# Changing a nanobody's interface with an SgcJ/EcaC family oxidoreductase

The target is an SgcJ/EcaC family oxidoreductase from an Acidobacteriota bacterium.

Target sequence: MSATYDAIQAGNANFMAAFQRGDAAGVAACYTADGQLLPPGSTPLSGTANITAFWQGAMSLGIKSAQLATQSIEERGDLAVEVGQYTLDIQPDGTAAMTDIGKYVVVWKNDGGTWKLHVDIWNTNNPA

Starting nanobody, numbered sequentially along the chain: EVQLVESGGGLVQAGGSLRLSCVASGIISAGNLLAWYRQPPGNERDWVATIYQSLTSYADSVKGRFTVSRDNAKNTLYLQMNSLEPEDTATYYCWDFNNKIWGQGTLVTVSS

Computed backbone of the complex, before any changes:
């Protein structure tokens, strides 16, 4: 396992921990300041304020946790491309839980010696 | 402003089937978290089913009998109700968690 692989695992762990504690600003801090989200059903969102608002909205709707599992990493200098699988636990208050399993591609950027999420696209494995 | 209108309620015999519709006046994206609730006479509103993208979940009392689905081209949420029981008698409401709005409801009466 490369040093970059280990750094990305640590970054994903920080993301998951912030999400678990309901800390949308902490999740957004895992991204570069000019980072982008490409969520399903939405135009791209850019920057810390918009990323914070997106994850706060997701948490408020009832997305309780995110689990990220790296499948591959290709490093190219100060960028790395991660392909992985996500699992979202979704349970709005008063309803039964749902589990969304899907895949993502994250472009990571080495930002001053720290690897951060730079571009983040994902979609569900469930049929349309 | 999104508005929701339910339809398809009526009187049906036990064991029968009924399909409810909930039409939105605006575009409901696949990312909206939508649900059916029901209010039996003299009781509180109870959750029935939720749909998020292609994911669905159901209350235990309806599991295996009811199916929630959506048709994005028609901005419509559906509830297919099979093997209806008198205990399913209620006013049925659709709910949009994102917009925090209720429909006006459609009455379902299941006779024994």
């Amino acid at each position: 396992m490369s040093a970059t692989y280990d750094a990305i695992q640590a970054g994903n762990a920080n993301f998951m921990a912030a999400f678990q504690r309901g800390d949308a600003a902490g999740v957004a801090a895992c991204y570069t300041a000019d980072g982008q989200l490409l969520p399903p059903g939405s135009t791209p969102l850019s920057g810390t304020a918009n990323i914070t608002a997106f994850w706060q909205g997701a948490m408020s709707l009832g997305i309780k946790s995110a689990q990220l599992a790296t499948q591959s990493i290709e490093e190219r200098g100060d960028l790395a491309v991660e392909v992985g699988q996500y699992t979202l636990d979704i349970q709005p208050d008063g309803t039964a839980a749902m589990t969304d399993i899907g895949k993502y591609v994250v472009v990571w950027k080495n930002d001053g010696g720290t690897w951060k999420l730079h571009v983040d696209i994902w979609n569900t494995n469930n049929p349309a | 402003e999104v508005q929701l209108v339910e339809s398809g309620g009526g009187l049906v015999q036990a064991g029968g089937s009924l399909r409810l519709s909930c039409v939105a006046s605006g575009i409901i994206s696949a990312g909206n978290l939508l649900a059916w609730y029901r209010q039996p006479p003299g009781n509180e509103r109870d959750w029935v089913a939720t749909i998020y993208q292609s994911l669905t979940s159901y209350a235990d009392s309806v599991k295996g009998r009811f199916t929630v689905s959506r048709d994005n081209a028609k901005n419509t949420l559906y509830l297919q109700m099979n093997s209806l029981e008198p205990e399913d008698t209620a006013t049925y409401y659709c709910w949009d968690f994102n917009n925090k709005i209720w429909g006006q409801g459609t009455l379902v009466t299941v006779s024994s």

All structures and binding outcomes here are predictions from a modelled interface, not measurements.

## Glycine 31 to phenylalanine, serine 54 to glycine

The modelled interface improves, and this variant becomes the parent sequence. In CDR1, Gly31 has no stable partner, whereas Phe31 rests against target Pro40 and Gly41. In CDR2, Gly54 gives up serine's hydrogen bond to the target's Pro127 backbone. Burying a ring may help, but this variant cannot separate the two changes.

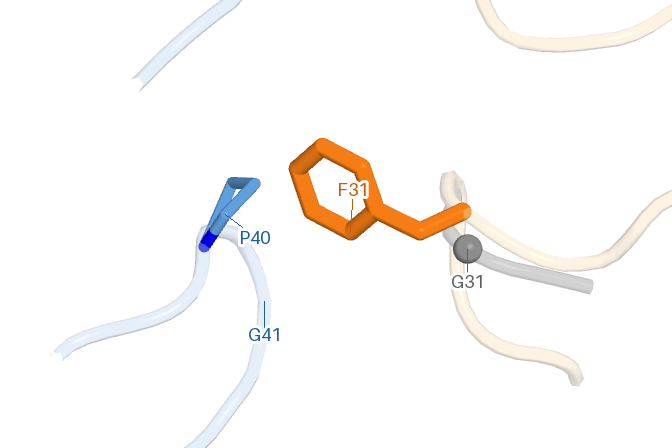
Glycine 31 to phenylalanine near target Pro40 and Gly41, with the old residue gray, the new orange and the target blue. Here and below, any dashes link polar atoms that lie close in one sampled model; the description keeps to bonds found in a majority of the models.

## Threonine 50 to asparagine, serine 57 to glycine, phenylalanine 97 to leucine

These changes are predicted to be very damaging. In the parent sequence, Thr50 meets target Met98, Ser57 meets target Ala96 and Met98, and Phe97 in CDR3 lies against target Pro92. The variant cannot be placed reliably, so its contacts are unknown.

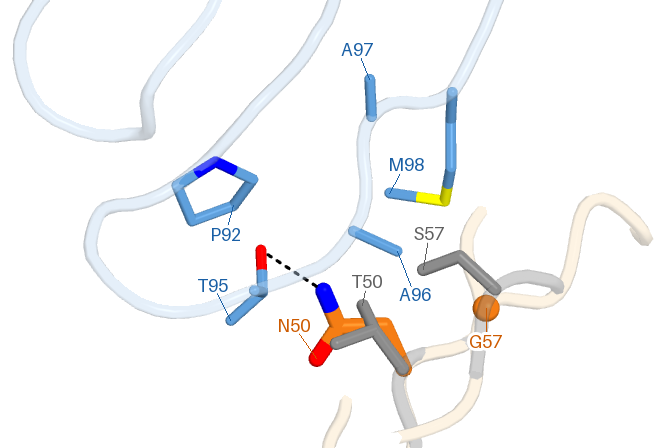
Threonine 50 to asparagine and serine 57 to glycine, with target Ala96 and Met98.

## Threonine 50 to valine

This single change is expected to hurt badly. Val50 keeps the contact with target Met98 and adds Thr95, so the contacts do not explain the loss. Since valine is nearly threonine's shape, the missing hydroxyl may matter.

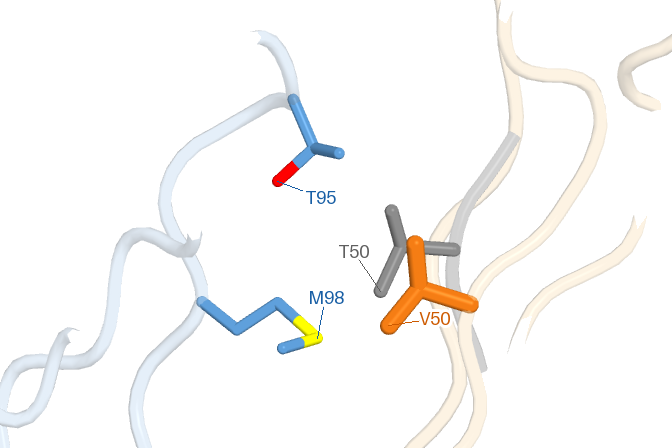
Threonine 50 to valine beside target Thr95 and Met98.

## Serine 29 to threonine, leucine 55 to histidine

The pair is predicted to be tolerated, without gain, and is not kept. Either residue at 29 only grazes target Gly41. Leu55 lies against target Thr99, Asp100 and Asn126, while His55 hydrogen bonds to Asp100 and the Thr99 backbone. New hydrogen bonds need not pay, because polar groups must shed water to form them.

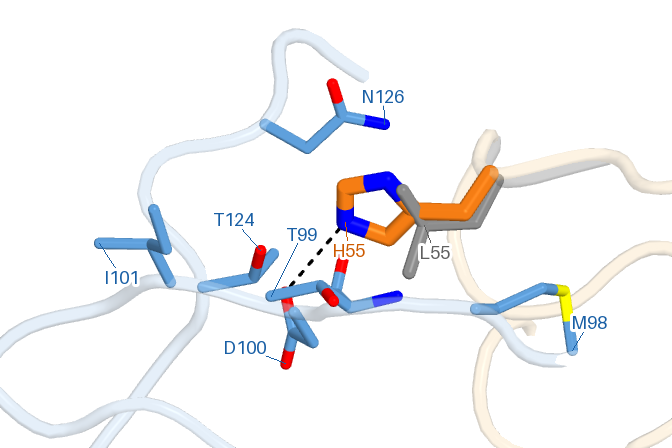
Leucine 55 to histidine among target Thr99, Asp100 and Asn126.

## Tyrosine 52 to asparagine

The modelled interface deteriorates sharply. Tyr52 in CDR2 leans on target Ile90, and with Asn52 no dependable arrangement of the complex emerges. A short polar amide is probably a poor substitute for a ring against this hydrophobic strand residue.

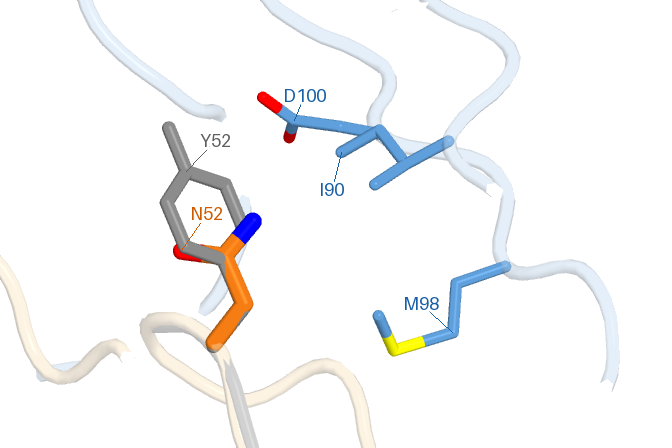
Tyrosine 52 to asparagine, overlaid on the parent's pose, with target Ile90, Met98 and Asp100.

## Alanine 30 to glycine, leucine 33 to isoleucine, leucine 55 to valine

By the score this variant is comparable, so the parent sequence stays. Gly30 brushes target Gly41, Ile33 retains target Pro92, and Val55 trades target Asn126 for Met98. Binder Phe31 exchanges target Gly41 for Phe54, and binder Phe97 adds target Thr95. The packing seems rearranged to little net effect.

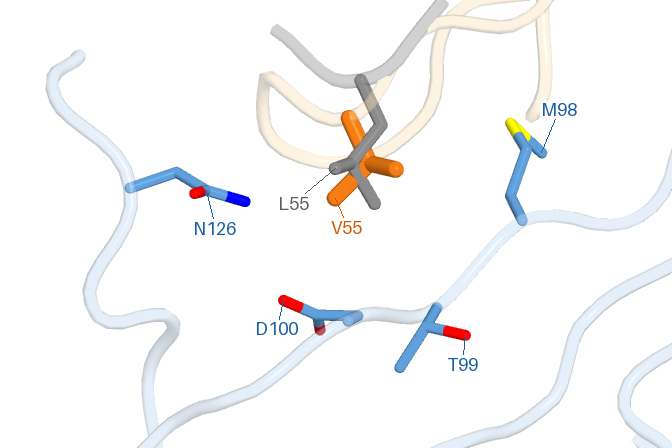
Leucine 55 to valine with target Met98, Thr99, Asp100 and Asn126.

## Phenylalanine 97 to valine

The modelled interaction gets much weaker. Val97 touches target Leu61 instead of Pro92, while binder Phe31 leaves target Gly41 and gains Phe54 and Leu61. Aromatic rings stack well on proline, and losing that pairing plausibly outweighs the new contacts.

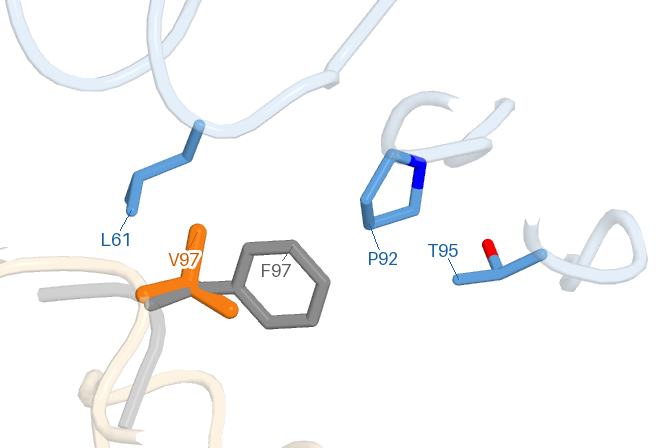
Phenylalanine 97 to valine near target Leu61, Pro92 and Thr95.

## Leucine 33 to isoleucine, tyrosine 52 to leucine, serine 57 to lysine

This combination is inferior by the score. Ile33 adds target Leu61, binder Phe97 adds target Thr95, and Lys57 keeps serine's partners. Leu52, however, only skims target Ile90 and Met98. The lost ring is a likely cause, though it is not isolated here.

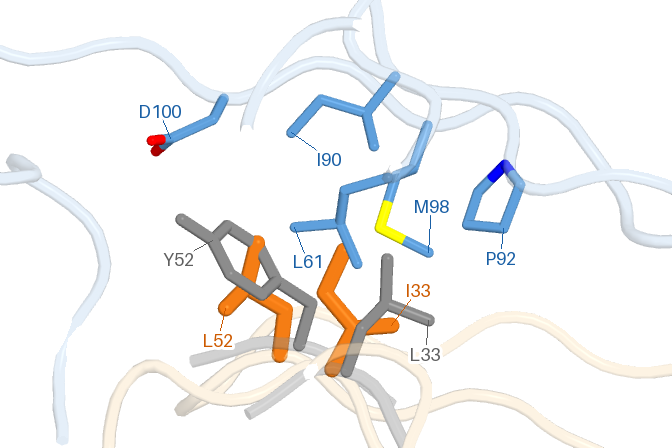
Leucine 33 to isoleucine and tyrosine 52 to leucine, with target Leu61, Ile90 and Pro92.

## Threonine 50 to valine, tyrosine 52 to phenylalanine, serine 57 to valine

Together these are expected to hurt greatly. Phe52 reaches beyond target Ile90 to Ile63, Met98 and Asp100, Val50 adds target Thr95, and Val57 keeps serine's partners. Binder Phe31 moves from target Pro40 and Gly41 to the helical Phe54, Ala58 and Leu61. Val50 is very damaging alone and could account for the result, so Phe52 cannot be judged from it.

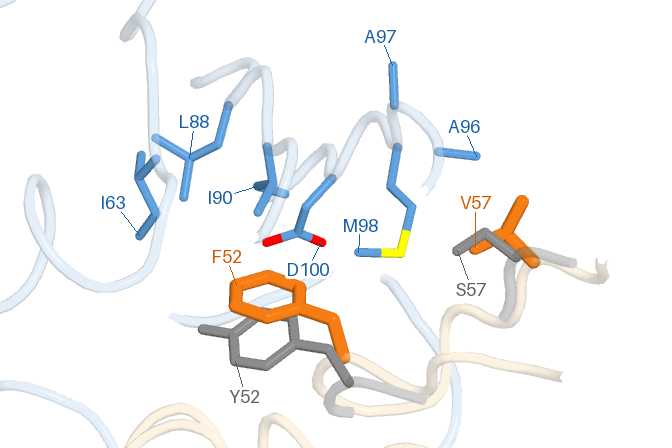
Tyrosine 52 to phenylalanine and serine 57 to valine, with target Ile63, Ile90, Ala96 and Met98.

## Leucine 55 to serine

The modelled interaction gets stronger, and Ser55 joins the parent sequence. Leucine's packing gives way to hydrogen bonds with target Asn126 and the Thr99 backbone, and binder Ser57 gains one to the target's Ala96 backbone. Given that the histidine variant also forms bonds but gains nothing, this polar patch may reward small size as well as polarity.

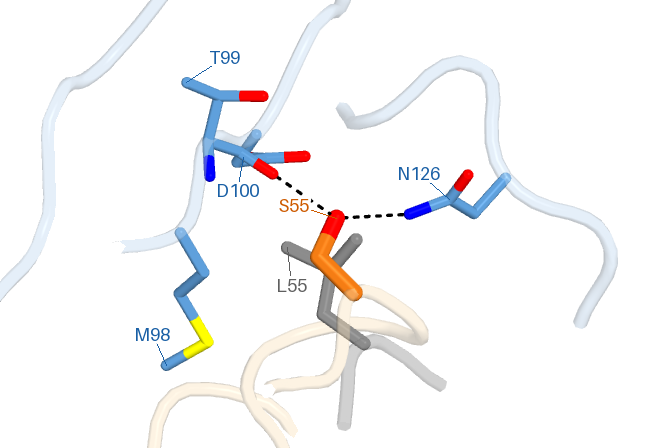
Leucine 55 to serine beside target Thr99, Asp100 and Asn126.

## Tyrosine 52 to glutamate, glycine 54 to asparagine, serine 57 to aspartate

The variant is far inferior by the score and has no trustworthy placement. The changes remove the ring lying on target Ile90 and Asp100, enlarge a residue grazing target Asn126, and replace the serine bonded to target Ala96. New negative charges probably suit neither the hydrophobic surface nor Asp100.

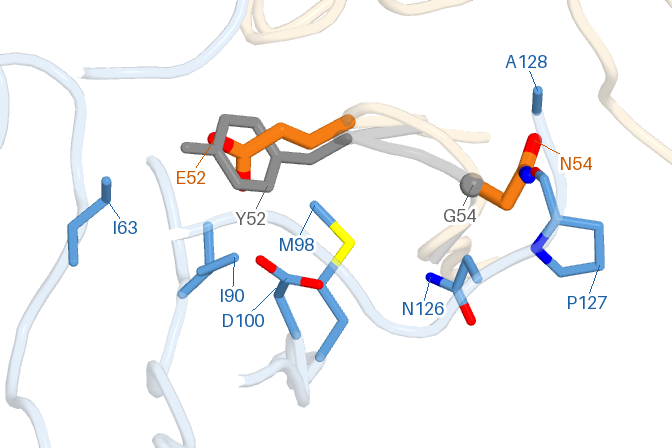
Tyrosine 52 to glutamate and glycine 54 to asparagine, overlaid on the parent's pose, with target Ile90, Asp100 and Asn126.

## Phenylalanine 31 to leucine, glutamine 53 to valine, serine 55 to aspartate

Here the modelled interface deteriorates severely. Leu31 still meets target Pro40, and Val53 preserves both glutamine's contact with target Thr124 and its backbone hydrogen bond to target Asn126. Asp55 also bonds to Asn126, but loses the bond to target Thr99 and sits close to target Asp100. Charge repulsion is a reasonable suspect, although the other changes may contribute.

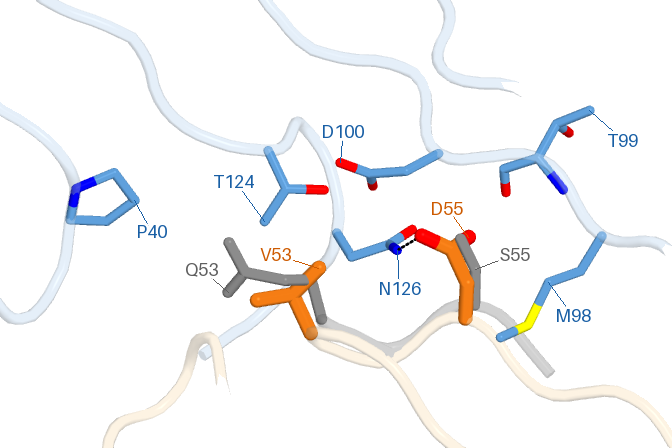
Serine 55 to aspartate and glutamine 53 to valine, with target Asp100, Thr124 and Asn126.

## Leucine 33 to isoleucine

Alone, this change is predicted to be neutral, and it is not adopted. Both isomers touch target Leu61 and Pro92, suggesting that branching matters little here. An added contact between binder Phe97 and target Thr95 brings no evident benefit.

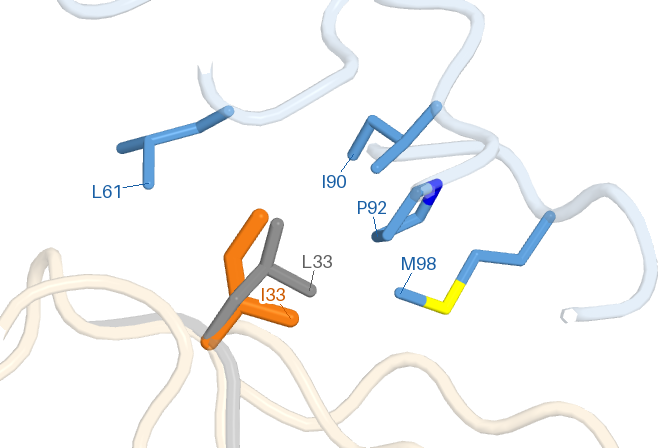
Leucine 33 to isoleucine near target Leu61 and Pro92.

## Leucine 33 to tyrosine

The modelled interaction holds about steady, leaving the parent sequence in place. Tyr33 adds target Ile90 and a hydrogen bond to the Leu61 backbone, while binder Tyr52 gains target Ile63 and Leu88. Losses may offset this, as binder Phe31 leaves target Pro40 and binder Ser57 leaves target Ala96.

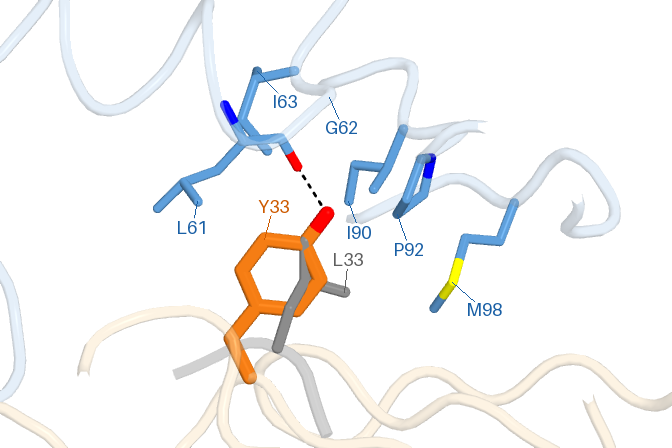
Leucine 33 to tyrosine among target Leu61, Ile90 and Pro92.

## Leucine 33 to isoleucine, tyrosine 52 to phenylalanine, asparagine 98 to glutamine

This set is predicted to be advantageous, and all three changes enter the parent sequence. Ile33 and Gln98 keep their predecessors' partners, both touching target Leu61. Phe52 adds target Ile63 and Leu88 to Ile90 and Asp100, and binder Phe31 gains target Ile63 and Trp122. Removing the hydroxyl may let both rings settle into this hydrophobic patch, but no single change can take the credit.

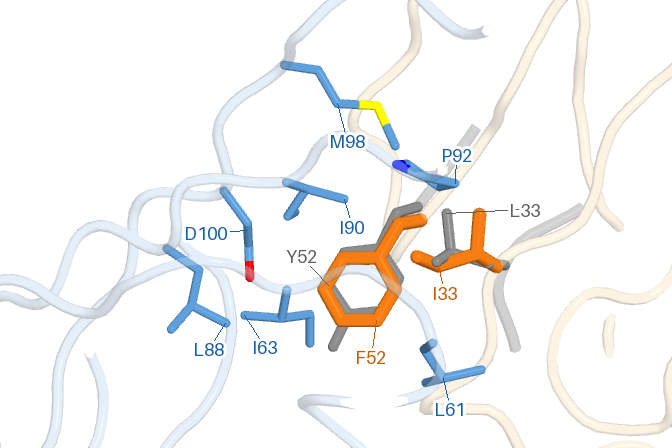
Tyrosine 52 to phenylalanine and leucine 33 to isoleucine, with target Leu61, Ile63, Leu88 and Ile90.

## Phenylalanine 31 to proline, phenylalanine 52 to leucine

The modelled interaction becomes far weaker. Phe31 contacts target Pro40, Phe54, Ile63, Leu88 and Trp122, whereas Pro31 reaches only target Leu61. Leu52 retains just target Ile90. The smaller side chains apparently cannot fill the space the rings occupy.

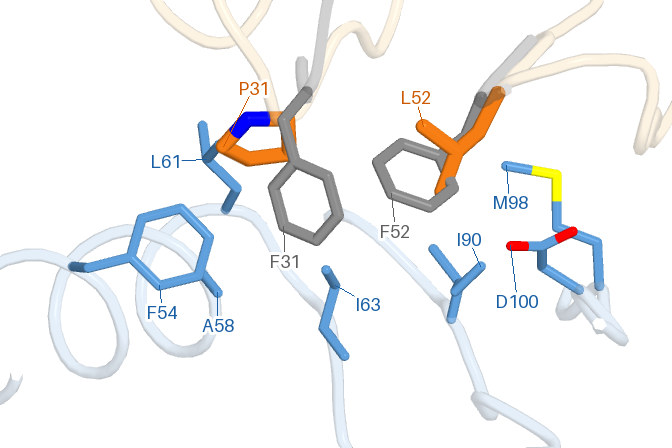
Phenylalanine 31 to proline and phenylalanine 52 to leucine, with target Phe54, Leu61, Ile63 and Ile90.

## Glycine 54 to serine

Restoring serine is expected to hurt, so glycine stays. Where Gly54 only grazes target Asn126, Ser54 presses against it and bonds to the target's Pro127 backbone. Binder Gln53, however, loses its backbone hydrogen bond to Asn126. Glycine may permit a loop shape that favors this bond.

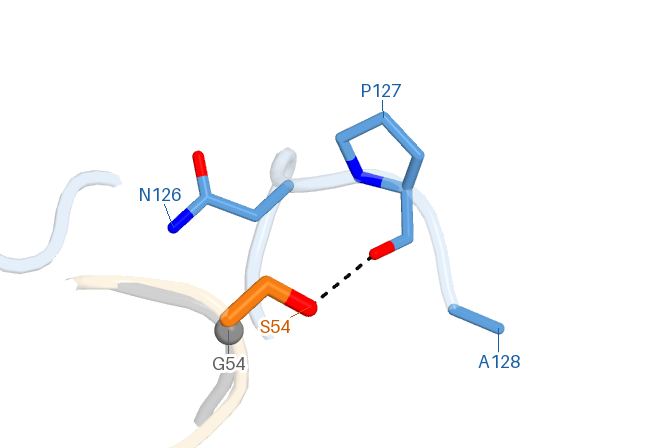
Glycine 54 to serine beside target Asn126 and Pro127.

## What the predictions favor against this target

The best design carries Phe31, Ile33, Phe52, Gly54, Ser55 and Gln98. It is far superior to the start by the score, and its interface is confidently modelled.

Final sequence: EVQLVESGGGLVQAGGSLRLSCVASGIISAFNILAWYRQPPGNERDWVATIFQGSTSYADSVKGRFTVSRDNAKNTLYLQMNSLEPEDTATYYCWDFQNKIWGQGTLVTVSS

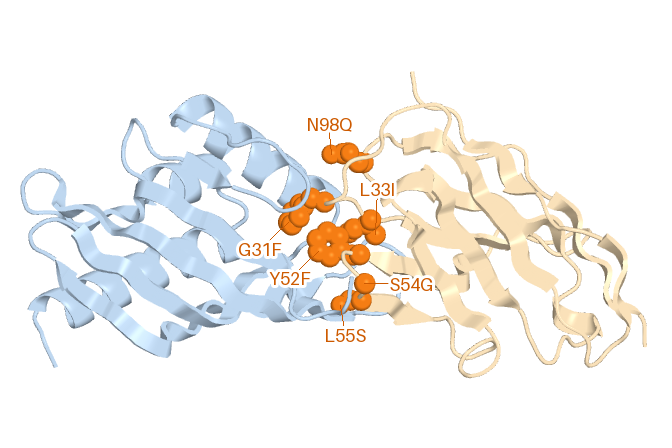
The final complex, with the target pale blue, the binder pale orange and the changed side chains as orange spheres.

The predictions favor aromatic rings at binder positions 31 and 52, sharing the hydrophobic patch around target Ile63 and Leu88, and another at 97 against target Pro92. Binder Thr50 and Ser57 lie against target Met98, framework Trp47 covers target Thr95 and Ala96, and binder Gln98 meets target Leu61. Position 33 is permissive, accepting leucine, isoleucine or tyrosine.

Near target Thr99 and Asn126, the models prefer small, uncharged residues: glycine at binder position 54 and a hydrogen-bonding serine at 55. They disfavor valine at 50 and smaller replacements for the rings. Acidic residues near target Asp100 also look worth avoiding, though that evidence, like the case for the ring at 31, comes only from combined changes.